The target is a death domain-containing protein from Mytilus, and the sequence here may be just one domain of it.

Target sequence: MEEETPELILDFISSKLGTSDIKFLGIHLGLDSNDLETISCDYKNTHEVKFQTLWKWYSKTDSSSYIERLTSALISIENRLAADELNSLDVKQLYFKGEIPIPSKRISDKDLDFLSAQVVTDYQRIARFLGMRQDKLHTYHEKYVKDQALRCLKGCNKMDAVSRKSMCHALNYAERQNLVHQLVNSWNKK

The binder is a helical minibinder of 63 residues, starting from: PSEEVKRLRALKAEAIRKLPDPKLAVQYLDHAIELAEKKPNDPNSKRIRRVIVRKVNEALREA

Folding the sequences together gives this model.
């Protein structure tokens, strides 16, 4: 699904911010010290700390103009590069653009198992690209992150059948082009 | 503590004395102090500290 969800937009801009920037931005956006500390304690992954900070702000904001407000905030903290990235974002440009033909066949459980071991730090990014809403994403809990990632990826596939092509787009978005090539190679060997 | 941390703490005290509502300036300066202590040489940390000092000084001039 190529929908421009707030999960995807905020996940994208999180990848453009440093850890020091997100705390400064959070303060500017009105999050207090308790909010920021709780998020830092609750999430060990730095990308997830950034996403959850923005999500906390977004959840407090009843605004269809959240992109404009976030752009203005980035300018105000003098992070013009991130502001420009957000203001010029076209979600259609996040797709894999490689020359390798990638079939529409559904992703297999074997492929998901392989990926779950490889994407332990960025499976949330993949899920958000694939259209998983934060309410559902937040529900996955396992003792080991690989198992949590596998459940999440299977959840994406159950929610709306994920093609090999769609997974490659998600992997490209998450900057895992090496995994795209590995999957394509494995598919061609059969 | 470094000379920059001492200057940031002094600016925080000045903000508390002079600003009618110093809450935001204090939050900014606490963040700047943390950055100066933990990441003194990181270029992004330096940029943020400069931006914070500028904003607080602008607020002080208007008070």

The target's site combines a stretch from Gly18 to Ser33, much of it helical, with a second patch from Ser76 to Asn79. The binder faces it with helices 2 and 3. All structures and binding effects here are inferred by computation, not observed. Each variant is compared with the baseline, the best design so far, and every substitution is in the binder.

## Variant 1: N44K

Asn44, on helix 3, has no stable contact with the target. Placed in the baseline, N44K shifts predicted binding very unfavorably, and no reliable pose emerges. Lost contacts can't explain this, though lysine may be too long for the space near the target's Gly18 to Asp21.

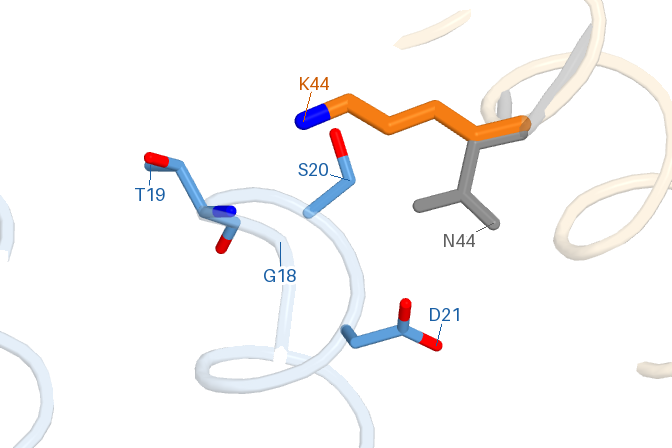
N44K overlaid on the baseline pose near target Gly18, Thr19, Ser20 and Asp21, with the old side chain gray, the new one orange and target residues blue. Dashes in these pictures mark polar contacts in a single prediction; the text goes by what most predictions agree on, which may be fewer bonds.

## Variant 2: Y28F

Tyr28, on helix 2, rests against the target's Phe24 and Ile27 and hydrogen-bonds to its His28. Y28F is expected to weaken the complex greatly. The binder's placement becomes uncertain, and since only a hydroxyl is removed, the bond to His28 probably matters.

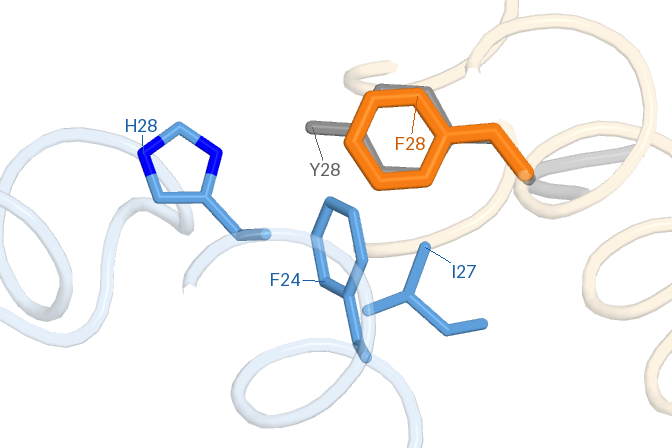
Y28F with target Phe24, Ile27 and His28.

## Variant 3: R47Y

Arg47, on helix 3, forms a salt bridge with the target's Asp21. With R47Y, predicted affinity falls far below the baseline, and there is no dependable pose. Tyrosine likely lacks the charge and flexible reach that suit this acidic surface.

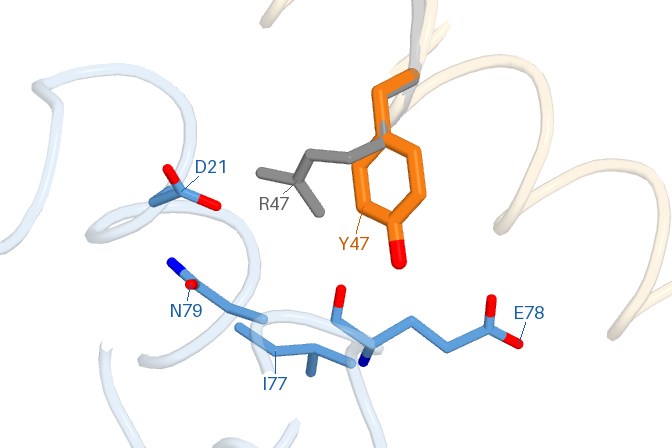
R47Y overlaid on the baseline pose, with target Asp21, Ile77, Glu78 and Asn79.

## Variant 4: N44S and I48F

Asn44 has no regular partner, while Ile48, a turn further along helix 3, lies against the target's Ser20, Asp21 and Phe24. I'd sum up the prediction for this pair as much worse. The complex can't be modelled with confidence. Phenylalanine may crowd the site, but either substitution could be responsible.

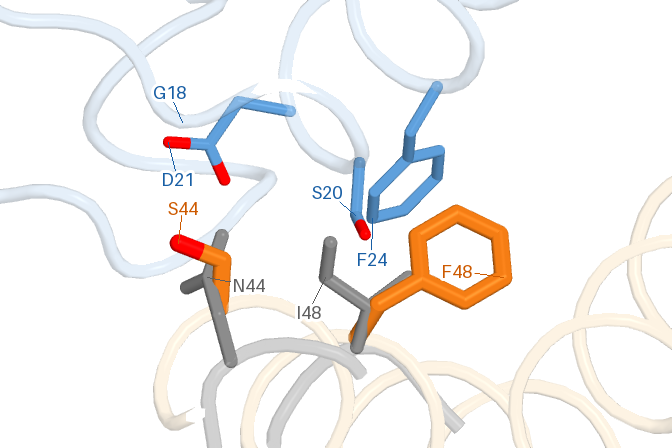
N44S and I48F with target Gly18, Ser20, Asp21 and Phe24.

## Variant 5: E34Y

Glu34, on helix 2, pairs with the target's Lys23 in a salt bridge. If E34Y goes in, the baseline is predicted to remain the better binder. Tyr34 finds no lasting contact, so the likely cost is a charge pair given up for nothing.

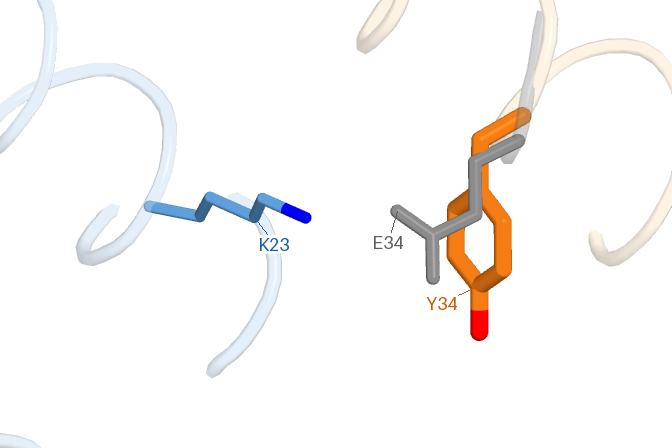
E34Y with target Lys23.

## Variant 6: H31Y and I48H

His31, on helix 2, hydrogen-bonds to the backbone of the target's Ser20 and packs against its Lys23, Phe24 and Ile27. Ile48 touches the target's Ser20, Asp21 and Phe24. Together, H31Y and I48H shift predicted binding unfavorably.

Tyr31 keeps the histidine's contacts, and His48 keeps the packing while adding hydrogen bonds to Ser20 and Asp21. Elsewhere, the binder's Gln27 and Arg47 gain backbone bonds to the target's Leu31 and Ile77, respectively, and its Lys55 trades a side-chain bond to the target's Ser76 for packing. These mostly added contacts don't explain the decline.

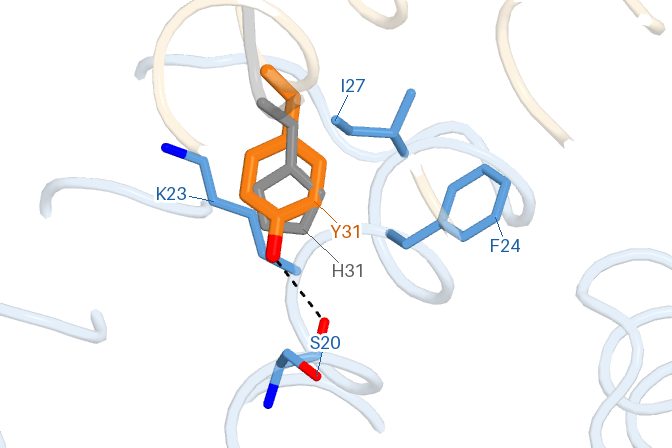
H31Y with target Ser20, Lys23, Phe24 and Ile27.

## Variant 7: I48K and I52A

Ile48 and Ile52, on helix 3, both touch the target's Phe24, and Ile48 also meets its Ser20 and Asp21. The pair is expected to leave the complex far weaker, with no trustworthy pose. A long charged chain and a very short one may both cover Phe24 poorly, though their effects can't be separated.

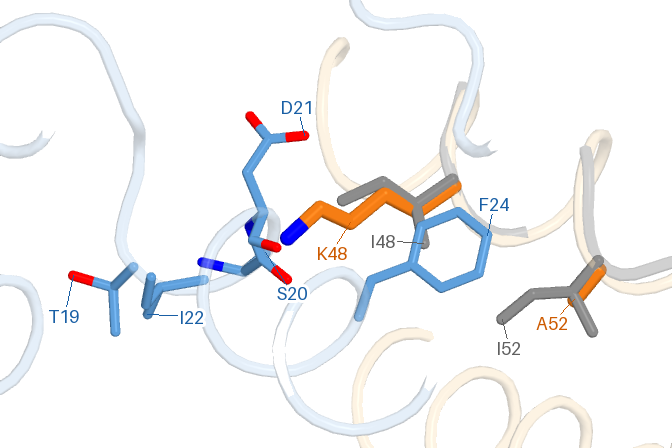
I48K and I52A overlaid on the baseline pose, with target Thr19, Ser20, Asp21, Ile22 and Phe24.

## Variant 8: L24V and R47T

Leu24, on helix 2, only grazes the target's Ile27, while Arg47 pairs with its Asp21. Predicted affinity is sharply diminished, and the docking is unresolved. Losing the arginine again is a plausible cause, but L24V may contribute.

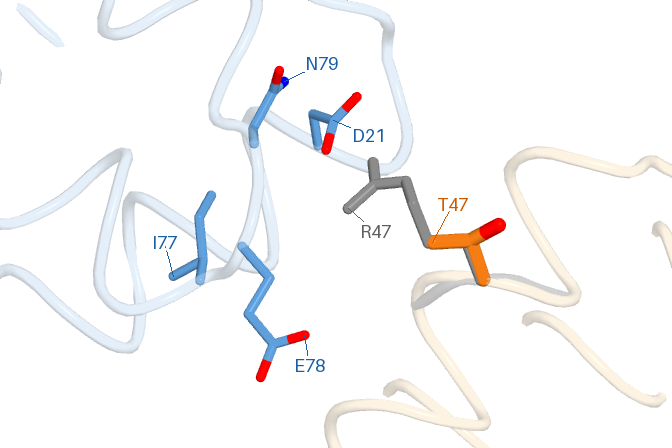
R47T overlaid on the baseline pose, with target Asp21, Ile77, Glu78 and Asn79.

## Variant 9: A10R

Ala10 sits on helix 1 and makes no steady contact with the target. In a word, the prediction for A10R is worse. Arg10 doesn't engage the target either, so the contacts offer no explanation.

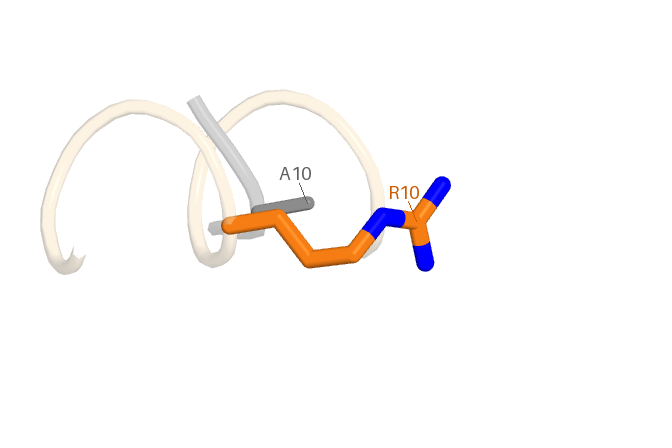
A10R, with no target residue close enough to draw.

## Variant 10: I48D and I52Y

Ile48 packs against the target's Ser20, Asp21 and Phe24, and Ile52 against that same ring. With I48D and I52Y in place, the baseline is predicted to bind far better, and the variant has no convincing pose. Asp48 could repel the target's Asp21, or Tyr52 could be too bulky.

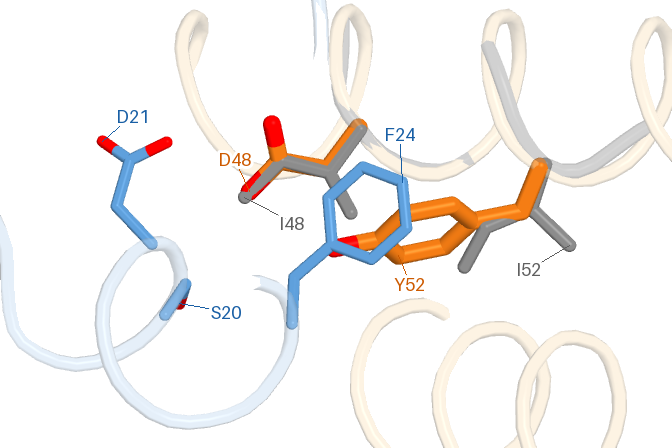
I48D and I52Y overlaid on the baseline pose, with target Ser20, Asp21 and Phe24.

## Variant 11: Y28I

Tyr28 supplies packing against the target's Phe24 and Ile27 and a hydrogen bond to its His28. Y28I moves predicted binding strongly the wrong way, leaving the pose in doubt. Like phenylalanine, isoleucine can't make that bond, which suggests hydrophobicity alone is insufficient here.

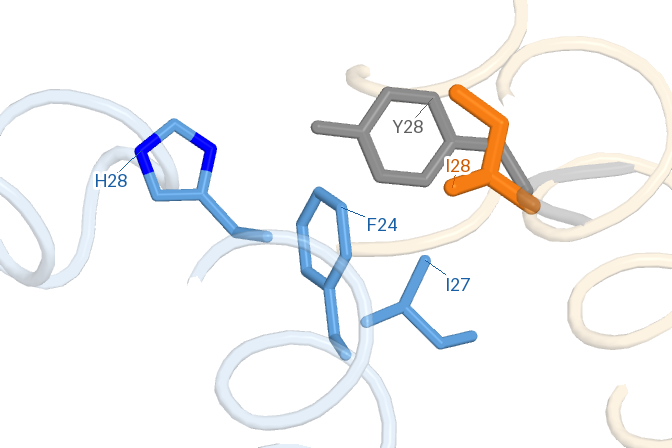
Y28I overlaid on the baseline pose, with target Phe24, Ile27 and His28.

## Variant 12: I52V

Ile52 touches only the target's Phe24. I52V is expected to leave the strength of the complex about unchanged. Val52 still reaches the ring, so the missing carbon seems dispensable. The binder's Gln27 and Arg47 also gain backbone bonds to the target's Leu31 and Ile77, respectively, without clear benefit. The baseline keeps Ile52.

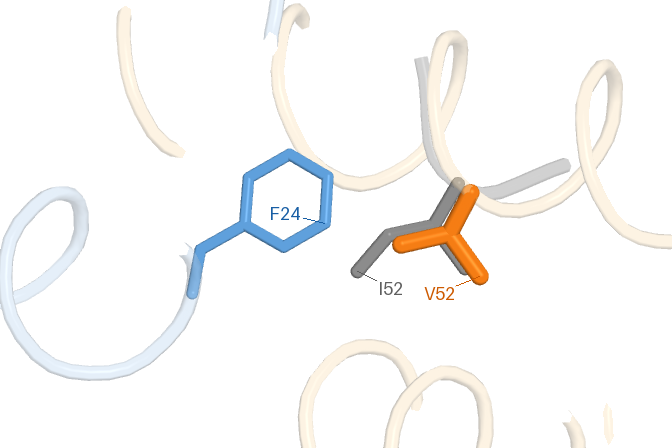
I52V with target Phe24.

## Variant 13: Q27Y and N44K

Gln27, on helix 2, leans on the target's Ile27, while Asn44 has no consistent contact. Predicted affinity ends up far below the baseline, without a credible pose. N44K did this alone, so we learn little about Q27Y.

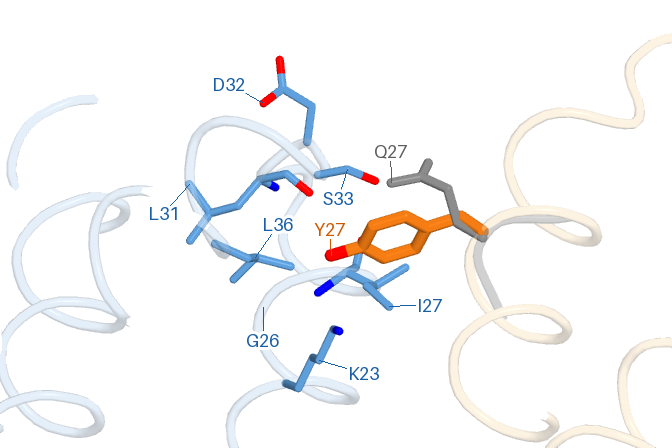
Q27Y overlaid on the baseline pose, with target Lys23, Gly26, Ile27, Leu31, Asp32, Ser33 and Leu36.

## Variant 14: L24F and R54G

Leu24 brushes the target's Ile27, and Arg54, on helix 3, forms a salt bridge with its Glu78. My summary of this prediction is far worse, and no firm pose is found. Glycine removes the charge pair and may loosen the helix, though L24F isn't tested separately.

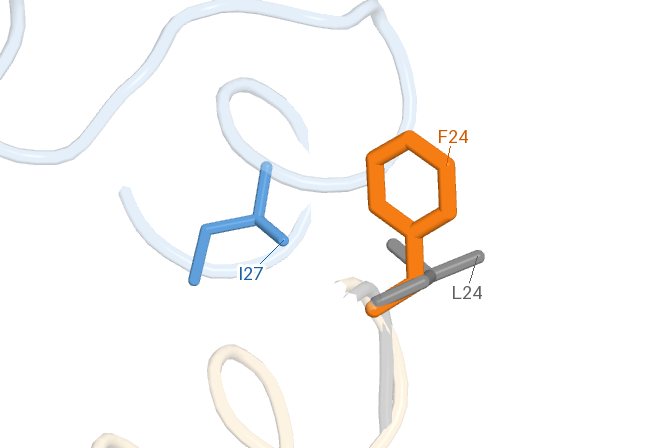
L24F overlaid on the baseline pose, with target Ile27.

## Variant 15: E37A and I48N

Glu37, on helix 2, has no stable target contact, and Ile48 sits against the target's Ser20, Asp21 and Phe24. With both substitutions, the baseline is predicted to be outperformed, so both carry forward.

Ala37 stays out of contact. Asn48 hydrogen-bonds to the Ser20 and Asp21 side chains and the Asp21 backbone, while still packing against Ser20 and Phe24. The binder's Lys55 now touches Phe24 too. A compact, neutral amide plausibly suits this polar spot, but E37A may share the credit.

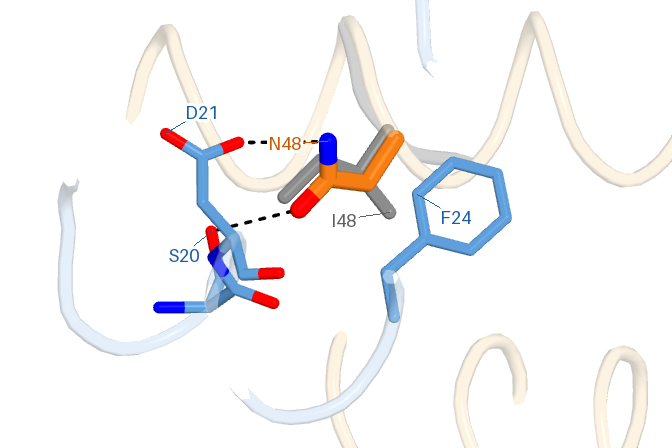
I48N with target Ser20, Asp21 and Phe24.

## Variant 16: N44Y and N48K

In the new baseline, Asn44 lightly touches the target's Gly18, Ser20 and Asp21. Asn48 hydrogen-bonds to the latter two and packs against the target's Ser20 and Phe24. N44Y with N48K shifts predicted binding heavily for the worse, and the pose is unreliable. Both side chains grow, so crowding is a reasonable guess, though neither is isolated.

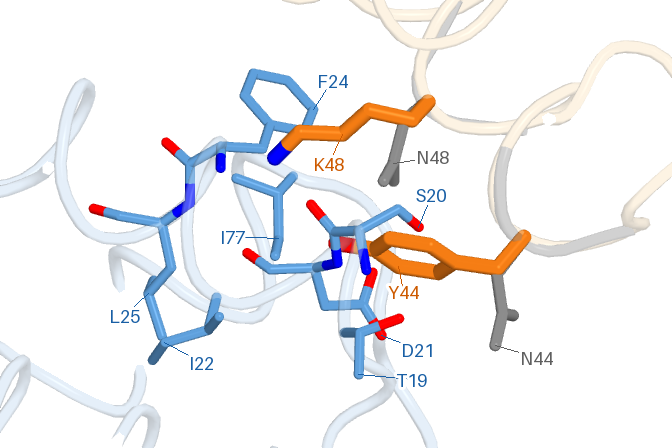
N44Y and N48K overlaid on the baseline pose, with target Thr19, Ser20, Asp21, Ile22, Phe24, Leu25 and Ile77.

## Variant 17: H31L

His31 bonds to the backbone of the target's Ser20 and lies against its Lys23, Phe24 and Ile27. H31L is expected to strengthen the complex, and it joins the baseline.

The binder's Leu31 gives up the hydrogen bond but keeps the packing. Its Asn44 now touches the target's Gly18 and bonds to Ser20 through both backbone and side chain, while its Asn48 stops packing against Ser20. Leucine probably suits this largely nonpolar patch better than histidine or tyrosine, and may let Asn44 settle closer.

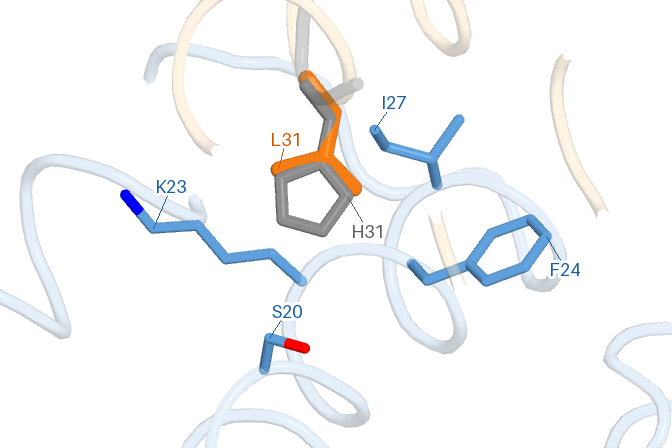
H31L with target Ser20, Lys23, Phe24 and Ile27.

## What the target wants

The best design carries H31L, E37A and I48N. It has a confidently modelled interface and is predicted to bind far better than the starting design.

Final sequence: PSEEVKRLRALKAEAIRKLPDPKLAVQYLDLAIELAAKKPNDPNSKRNRRVIVRKVNEALREA

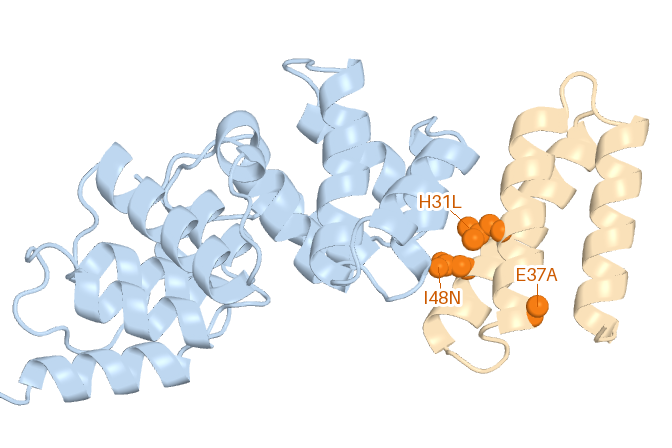
The final complex, with the target pale blue, the binder pale orange and side chains that differ from the start as orange spheres.

The predictions favor nonpolar cover for the target's Phe24 and Ile27, supplied mainly by the binder's Tyr28, Leu31, Val51 and Ile52. Position 28 appears to need tyrosine's hydroxyl for the target's His28, while position 52 tolerates valine. Near the target's Ser20 and Asp21, they favor compact, neutral hydrogen-bonding side chains, namely the binder's Asn44 and Asn48.

Around that core, the favored design keeps the binder's Glu34 paired with the target's Lys23, Arg54 with the target's Glu78, and Lys55 bonded to the target's Ser76. The binder's Arg47 also stays, though it ends up bonding to the backbone of the target's Ile77 and Glu78 instead of pairing with Asp21.

The predictions argue against lysine at binder position 44, replacing Tyr28, Glu34 or Arg47, and arginine at position 10. Bulky or charged residues at 48 and glycine at 54 also look risky, though that evidence comes only from paired substitutions.